Designing a nanobody against an archaeal Gins51 domain protein

The target is a Gins51 C-terminal domain-containing protein from unclassified Candidatus Bathyarchaeota, possibly just one domain of it. The binding site lies near its C-terminus, where strands and loops meet a helix. All structures and outcomes here are computed, and none has been confirmed by experiment.

Target sequence: MYDELYKAWVKEKERVDLQPLPRDFYSKLAAYMKRIEEESRMLDKRTVKGRAMLKEEENAKRLIEDLARTRLEKIIHAVMEEEVISTTILSDEEASLYENLTSEIESYRSLVKKVLRGQKPEGGRRTSRKGMIVVRILKDVPAIIGADMKTYGPFKPEDVAALPQENARLLIKQGVATEIETV

Starting nanobody: DVQLVESGGGLVNPGGSLRLSCAASGRTFSEDVFGWFRQAPGKEREFVVAISPDGRTNDAVSLEGRFTISRDNAKNTVYLQINSLRPEDTAVYYCASGRMIIIGDDDDVGGEMYWGQGTLVTVSS

Here is the predicted structure of the unmutated complex.
């Protein structure tokens, strides 16, 4: 795994274009980092083998951080320039990031177009929170009017619902719902 | 604390119009959602309409658009315009406010909804 990480890092640093990564690359790196940390903890650091393992751990951390940073910069650049990134060159985590960045940049460009036409932008209050939170309902909840002014519920225990972030957080704080983590 | 005071109720003829007012005091008006509810004799309280801080609205579909909510943030006041009044619109009308509007019993949801005393609207037959 270290050799695969090093080769990916070299290609990414030496080339301007975003380089292909396997979809599961970061998942495999996480498993690798867990293994080398456990092995390093068990070794005598006074031996040649113990010192080499500690060095590998330190180098792997630095390579991962630099590779991830370099790739992020290239992804942001492509989104800014409206260049299409093939799904075959992104990891799963990076593909999700790319979709979110693209959506947000398009929204900002729509704002600029309205301003240039002398039109008042819609929305944009600081209290606006983007996205929905998926929750599991723990108690009977009557129908509510959400932050988006839509009606939600009523709900029964064990219902799964997507709610505006503001409303979901209030219900969680009151102990009547719990967040289901989503990506 | 929030205090809500409704006014503008009274006796009206069928087909008439009425404007109710809700004066709010005691906390930041501009951040709250406001709503109107009503309770006819012998019936449960029902949702009429709500308005967000930025002026978006949600109307009860069964009321056929006859009820229009508005807000004046400079005066800390919410209004309900009722048109084409019918005898079945006879009820006590309540102003409510909160971070969200809860339709129904909110004992366990921890509702920080505040309610006015209500204003009576009577539509003669």
């Amino acid at each position: 795994m270290y050799d695969e990480l090093y080769k990916a890092w070299v290609k990414e640093k030496e080339r301007v274009d975003l380089q292909p990564l396997p979809r599961d690359f970061y998942s495999k790196l996480a498993a690798y980092m867990k293994r080398i940390e456990e092995e390093s903890r068990m070794l005598d650091k006074r031996t040649v083998k113990g010192r080499a393992m500690l060095k590998e751990e330190e180098n792997a951390k630095r390579l991962i951080e630099d590779l991830a940073r370099t790739r992020l910069e290239k992804i942001i650049h492509a989104v800014m320039e409206e260049e299409v990134i093939s799904t075959t060159i992104l990891s799963d985590e990076e593909a999700s990031l790319y979709e979110n960045l693209t959506s947000e940049i398009e929204s900002y460009r729509s704002l600029v177009k309205k301003v240039l036409r002398g039109q008042k932008p819609e929305g944009g209050r600081r209290t606006s929170r983007k996205g929905m939170i998926v929750v599991r309902i723990l108690k009977d909840v009557p129908a509510i009017i959400g932050a988006d002014m839509k009606t939600y519920g009523p709900f029964k225990p064990e219902d799964v619902a997507a709610l505006p972030q503001e409303n979901a957080r209030l219900l969680i704080k009151q102990g009547v719902a719990t967040e289901i983590e989503t990506v | 604390d929030v205090q809500l005071v409704e006014s503008g109720g009274g006796l009206v003829n069928p087909g008439g119009s009425l404007r109710l007012s809700c004066a709010a005091s005691g906390r930041t008006f501009s951040e709250d959602v406001f709503g109107w509810f009503r309770q006819a004799p012998g019936k449960e309280r029902e949702f009429v309409v709500a308005i967000s801080p930025d002026g978006r609205t949600n109307d009860a579909v069964s009321l056929e658009g006859r009820f229009t909510i508005s807000r004046d943030n400079a005066k800390n006041t919410v209004y309900l315009q009722i048109n084409s009044l019918r005898p079945e619109d006879t009820a006590v009308y309540y102003c409510a406010s909160g971070r969200m509007i809860i339709i129904g019993d909110d004992d366990d949801v921890g509702g920080e909804m505040y309610w006015g005393q209500g204003t009576l609207v009577t539509v003669s037959s």

Numbering runs sequentially along each chain, without an antibody scheme. Every change is in the binder, and each design is made from and compared with the running best, initially the starting nanobody.

Q: Binder Ile101, in CDR3, rests against target Ile145, and their backbones hydrogen-bond. What is the predicted effect of Ile101 to Ser on binding?

A: Negative. No reliable pose emerges. Serine could make the same backbone bond, so the missing hydrophobic side chain probably matters.

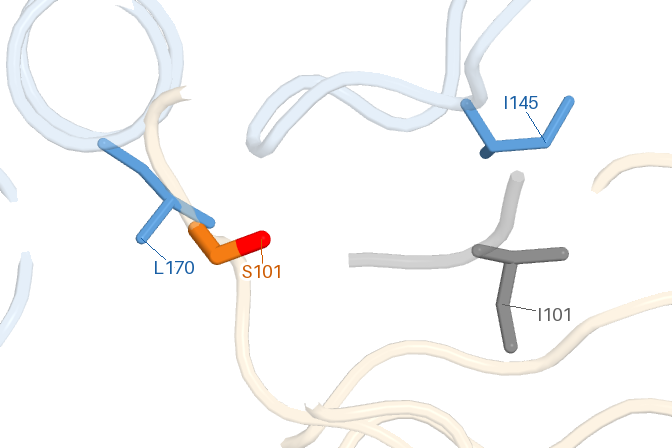
Ile101 to Ser, overlaid on the earlier pose near target Ile145 and Leu170, with the old side chain gray, the new orange and target residues blue. Dashes in these pictures mark polar contacts in a single prediction; a bond that most other predictions lack is treated as absent in the text.

Q: In CDR3, Ile102 contacts target Pro142 and Asp108 grazes target Val176. Which way does predicted binding move with Ile102 to Pro and Asp108 to Tyr?

A: Sharply downward, again without a dependable pose. Proline may distort the backbone between binder residues 101 and 103, which both hydrogen-bond to the target, but the tyrosine could also be responsible.

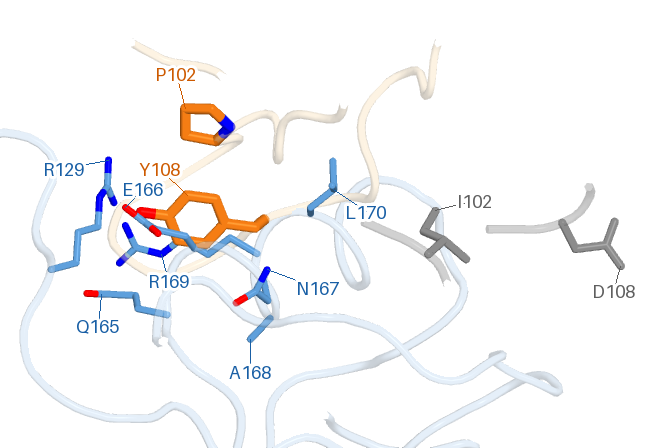
Ile102 to Pro and Asp108 to Tyr, overlaid on the earlier pose near target Arg129 and Gln165 through Leu170.

Q: Met100 nestles among target Ile144, Asn167, Leu170 and Leu171, while Glu112, also in CDR3, has no stable contact. Would Met100 to Gln with Glu112 to Leu make predicted binding worse or better?

A: Worse. Gln100 hydrogen-bonds to target Asn167 and keeps Leu170 but loses Ile144 and Leu171, and Leu112 finds no lasting partner. A polar amide probably suits this greasy patch poorly, though the changes are not separated here.

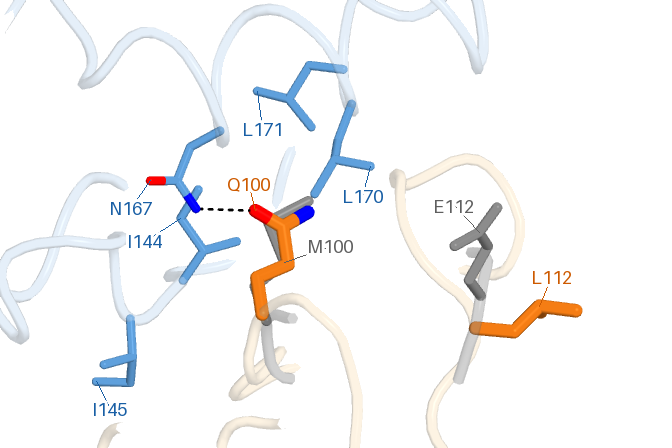
Met100 to Gln and Glu112 to Leu, with target Ile144, Asn167, Leu170 and Leu171.

Q: Asp106, in CDR3, has no consistent target contact. Is predicted binding enhanced by Asp106 to Asn?

A: No, essentially unaltered. Asn106 also stays clear of the target, so the charge seems unimportant. The starting nanobody remains the running best.

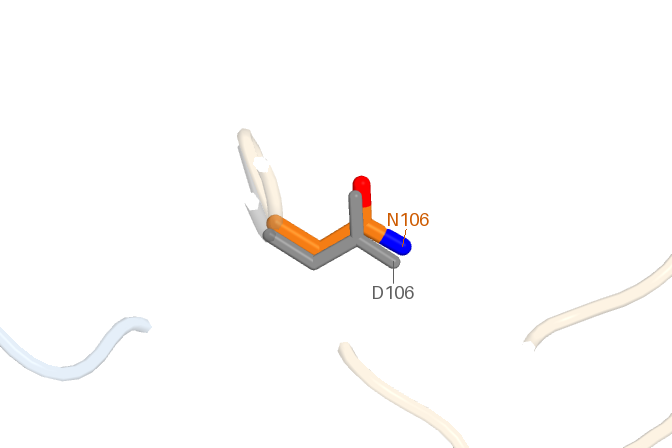
Asp106 to Asn, with no target residue close enough to draw.

Q: In CDR3, Arg99 brushes target Leu170, and Val109 lies against target Val141 and Pro142. What is the predicted effect of Arg99 to Lys with Val109 to Leu?

A: Positive, and both changes enter the running best. Lys99 makes a backbone hydrogen bond with target Asn167, and Leu109 now meets target Leu171 and Gln174. Binder Asp106 settles against Pro142, while Asp108 contacts Val176 and forms a salt bridge with target Lys139. The longer leucine may reseat the loop, but neither change is tested alone.

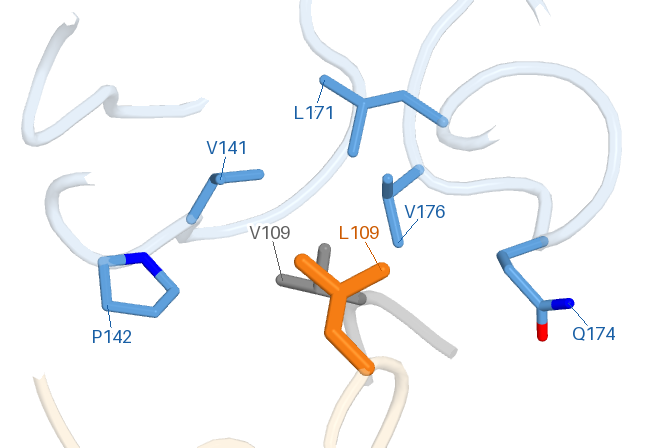
Val109 to Leu, with the old binder overlaid on the new pose near target Val141, Pro142, Leu171, Gln174 and Val176.

Q: Glu112 now touches target Leu170 and Gln174, hydrogen-bonding to the latter. Which way does predicted binding move with Glu112 to Leu alone?

A: Upward, and Leu112 joins the running best. It lies against Gln174 without the hydrogen bond, and binder Lys99 gains contact with Leu170. An uncharged, hydrophobic side chain may be easier to bury beside this helix.

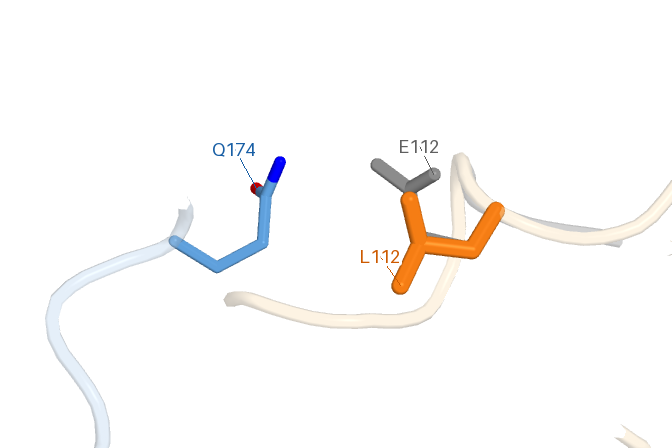
Glu112 to Leu, with the old binder overlaid on the new pose near target Gln174.

Q: Met100 still occupies its patch around target Leu170, and CDR3's Asp105 skims target Pro142. Would Met100 to Gln with Asp105 to Tyr make predicted binding worse or better?

A: Much worse. Gln100 engages only target Asn167, and Tyr105 makes no steady contact. Lost hydrophobic packing is a likely cause, though the tyrosine may contribute.

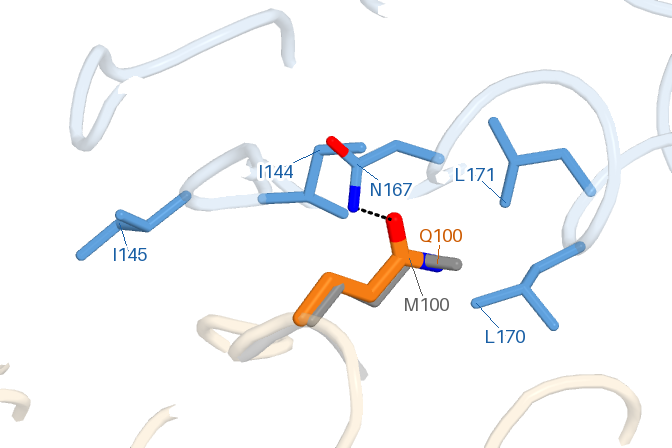
Met100 to Gln, with the old binder overlaid on the new pose near target Ile144, Asn167, Leu170 and Leu171.

Q: Arg56, in CDR2, lies along target Asp148 and Met149 and hydrogen-bonds to the Asp148 backbone. Leu112 contacts target Gln174. Is predicted binding enhanced by Arg56 to Gln with Leu112 to Ser?

A: No, diminished. Gln56 keeps only Met149, Ser112 just brushes Leu170 and Gln174, and binder Asp108 loses its salt bridge. Both replacements are shorter, and lost reach at either position could explain the decline.

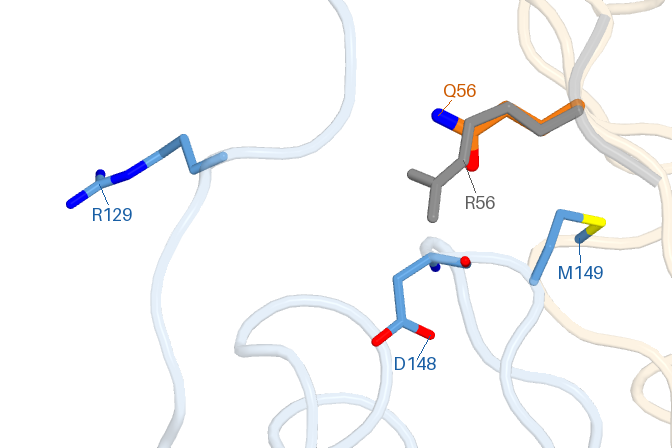
Arg56 to Gln, with target Arg129, Asp148 and Met149.

Q: Met100 contacts target Ile144, Asn167, Leu170 and Leu171. What is the predicted effect of Met100 to Gln by itself?

A: Negative. Gln100 again hydrogen-bonds to Asn167 and gives up the hydrophobic partners, apparently a poor trade. The drop is smaller than when Tyr105 accompanies it, suggesting that the tyrosine adds harm of its own.

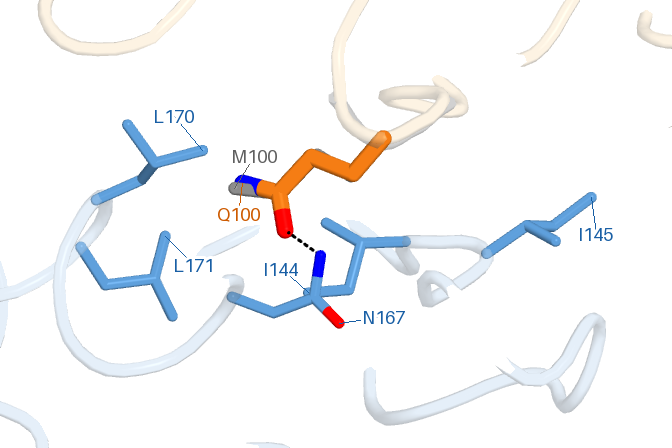
Met100 to Gln, with target Ile144, Asn167, Leu170 and Leu171.

Q: Ile102 rests against target Pro142, while Asp108 pairs with target Lys139 and touches Val176. Which way does predicted binding move with Ile102 to Phe and Asp108 to Ile?

A: Steeply downward. Phe102 adds contact with target Ile144, but Ile108 only grazes the surface and cannot form a salt bridge. Binder Lys99 also loses its bond to Asn167. The missing charge, the bulky ring or both may unsettle the loop.

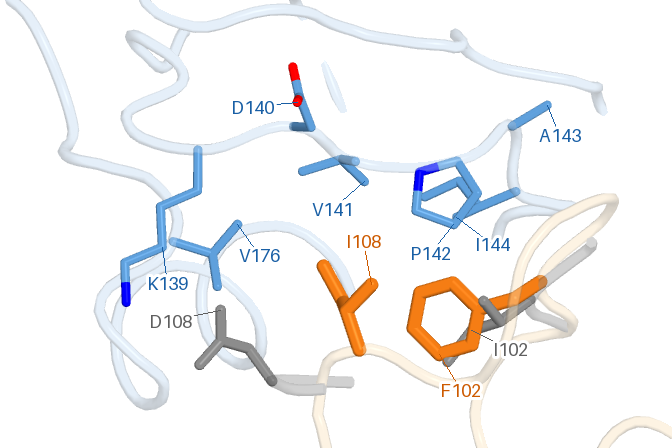
Ile102 to Phe and Asp108 to Ile, with target Lys139 through Ile144 and Val176.

Q: Asp106 now sits against target Pro142. Would Asp106 to Asn make predicted binding worse or better?

A: Neither. Asn106 keeps that contact and adds a hydrogen bond to the backbone of target Asp140. The position seems to accept acid or amide, and Asp106 stays.

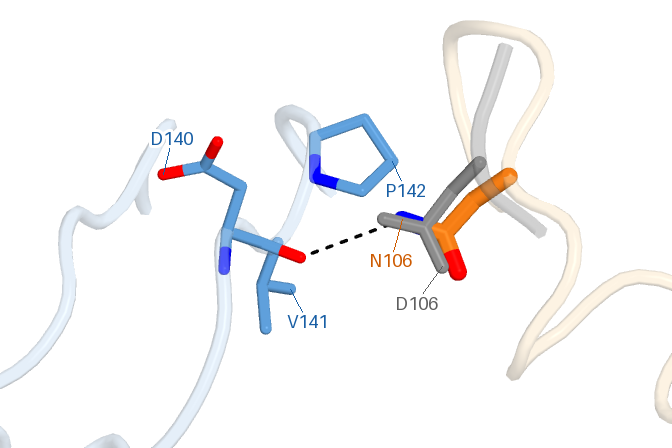
Asp106 to Asn, with target Asp140, Val141 and Pro142.

Q: Thr57, in CDR2, lightly touches target Met149, and Leu112 contacts target Gln174. Is predicted binding enhanced by Thr57 to Ser with Leu112 to Ile?

A: No, diminished. Both new residues keep those contacts, but binder Ile101 loses its packing against target Ile145. Altered side-chain branching might shift the loops, though the contacts do not reveal which change is responsible.

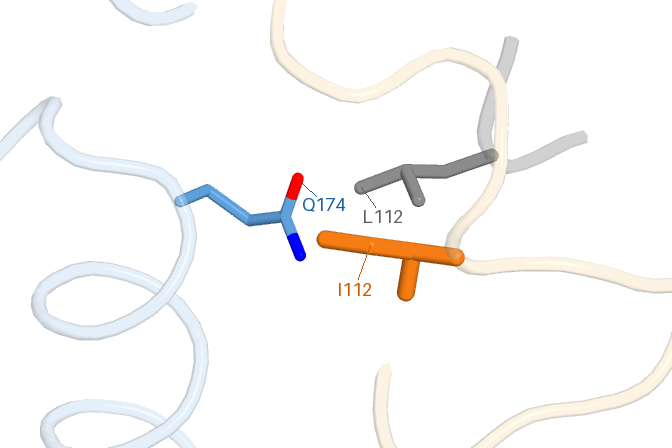
Leu112 to Ile, with target Gln174.

Q: Glu31, in CDR1, has no persistent target contact. What is the predicted effect of Glu31 to Arg?

A: Neutral, so Glu31 stays. Arg31 finds no steady partner either, which probably explains why reversing the charge matters little.

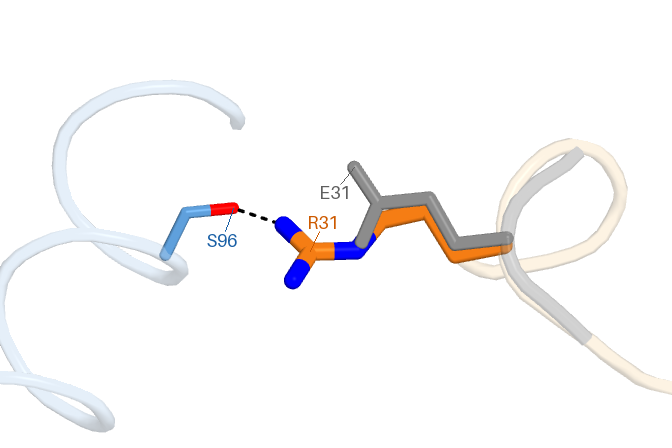
Glu31 to Arg, with the old binder overlaid on the new pose near target Ser96.

Q: Lys99 contacts target Asn167 and Leu170. Ile103, in CDR3, touches target Ala143 and Ile145 and pairs backbone to backbone with Ala143. Which way does predicted binding move with Lys99 to Arg and Ile103 to Leu?

A: Neither way, and the running best stands. Both positions keep their contacts, and Arg99 adds a salt bridge to target Glu166. That pairing may be too exposed to help, or the changes may offset each other.

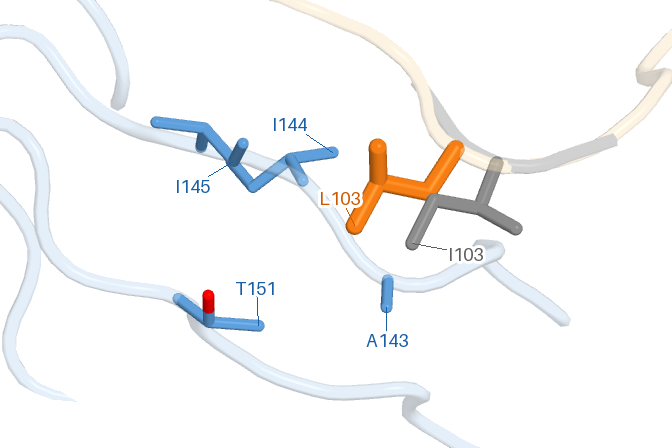
Ile103 to Leu, with target Ala143, Ile144, Ile145 and Thr151.

Q: Val33, in CDR1, contacts target Met149, and Ile103 lies against target Ala143 and Ile145. Would Val33 to Ile with Ile103 to Leu make predicted binding worse or better?

A: Better, and both are kept. Their partners are unchanged, although binder Asn58 loses its packing against Met149. The larger Ile33 may fit that methionine more snugly, but it is never tested alone.

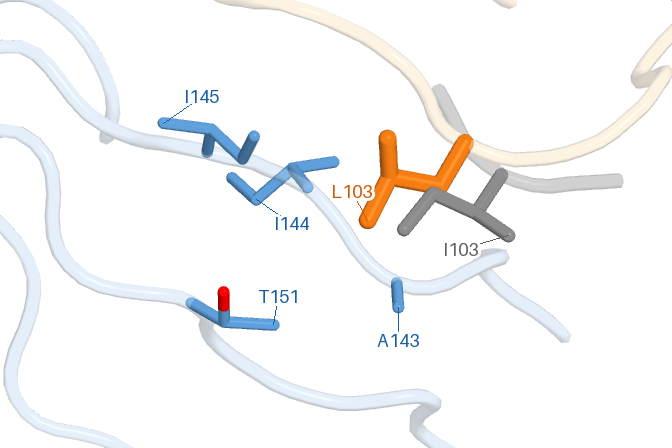
Ile103 to Leu, with target Ala143, Ile144, Ile145 and Thr151.

This last design is the overall best, combining Val33 to Ile, Arg99 to Lys, Ile103 to Leu, Val109 to Leu and Glu112 to Leu. Its modelled interface is confident, and it is predicted to bind far better than the starting nanobody.

Final sequence: DVQLVESGGGLVNPGGSLRLSCAASGRTFSEDIFGWFRQAPGKEREFVVAISPDGRTNDAVSLEGRFTISRDNAKNTVYLQINSLRPEDTAVYYCASGKMIILGDDDDLGGLMYWGQGTLVTVSS

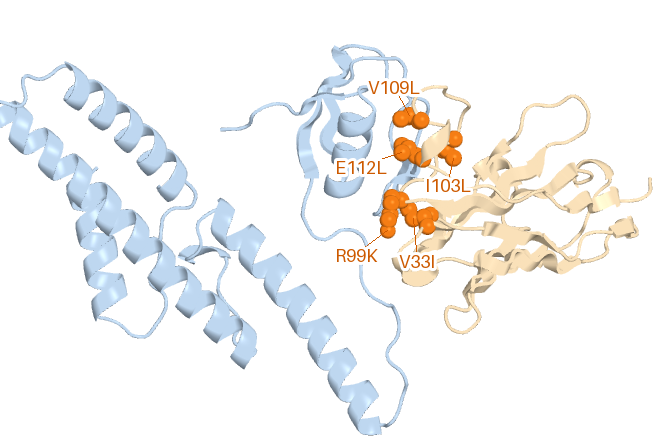
The final complex, with the target pale blue, the binder pale orange and side chains that differ from the start as orange spheres.

The predictions favor a hydrophobic CDR3 whose residues 101 and 103 pair with the backbone of target Ile145 and Ala143. They favor Met100 against target Ile144, Leu170 and Leu171, isoleucines at binder positions 101 and 102, and leucines at 109 and 112 beside target Gln174. The best design also holds Asp108 opposite target Lys139, Arg56 at target Asp148, Ile33 against target Met149, and framework Phe47 against target Ile145.

They disfavor the polar replacements Gln100 and Ser101. Designs that replace Ile102 and Asp108 together, introduce Tyr105, or alter Leu112 along with CDR2 also fare worse, though the blame there is less certain. The changes tried at binder positions 31 and 106 matter little, and an extra hydrogen bond or salt bridge does not by itself promise stronger predicted binding.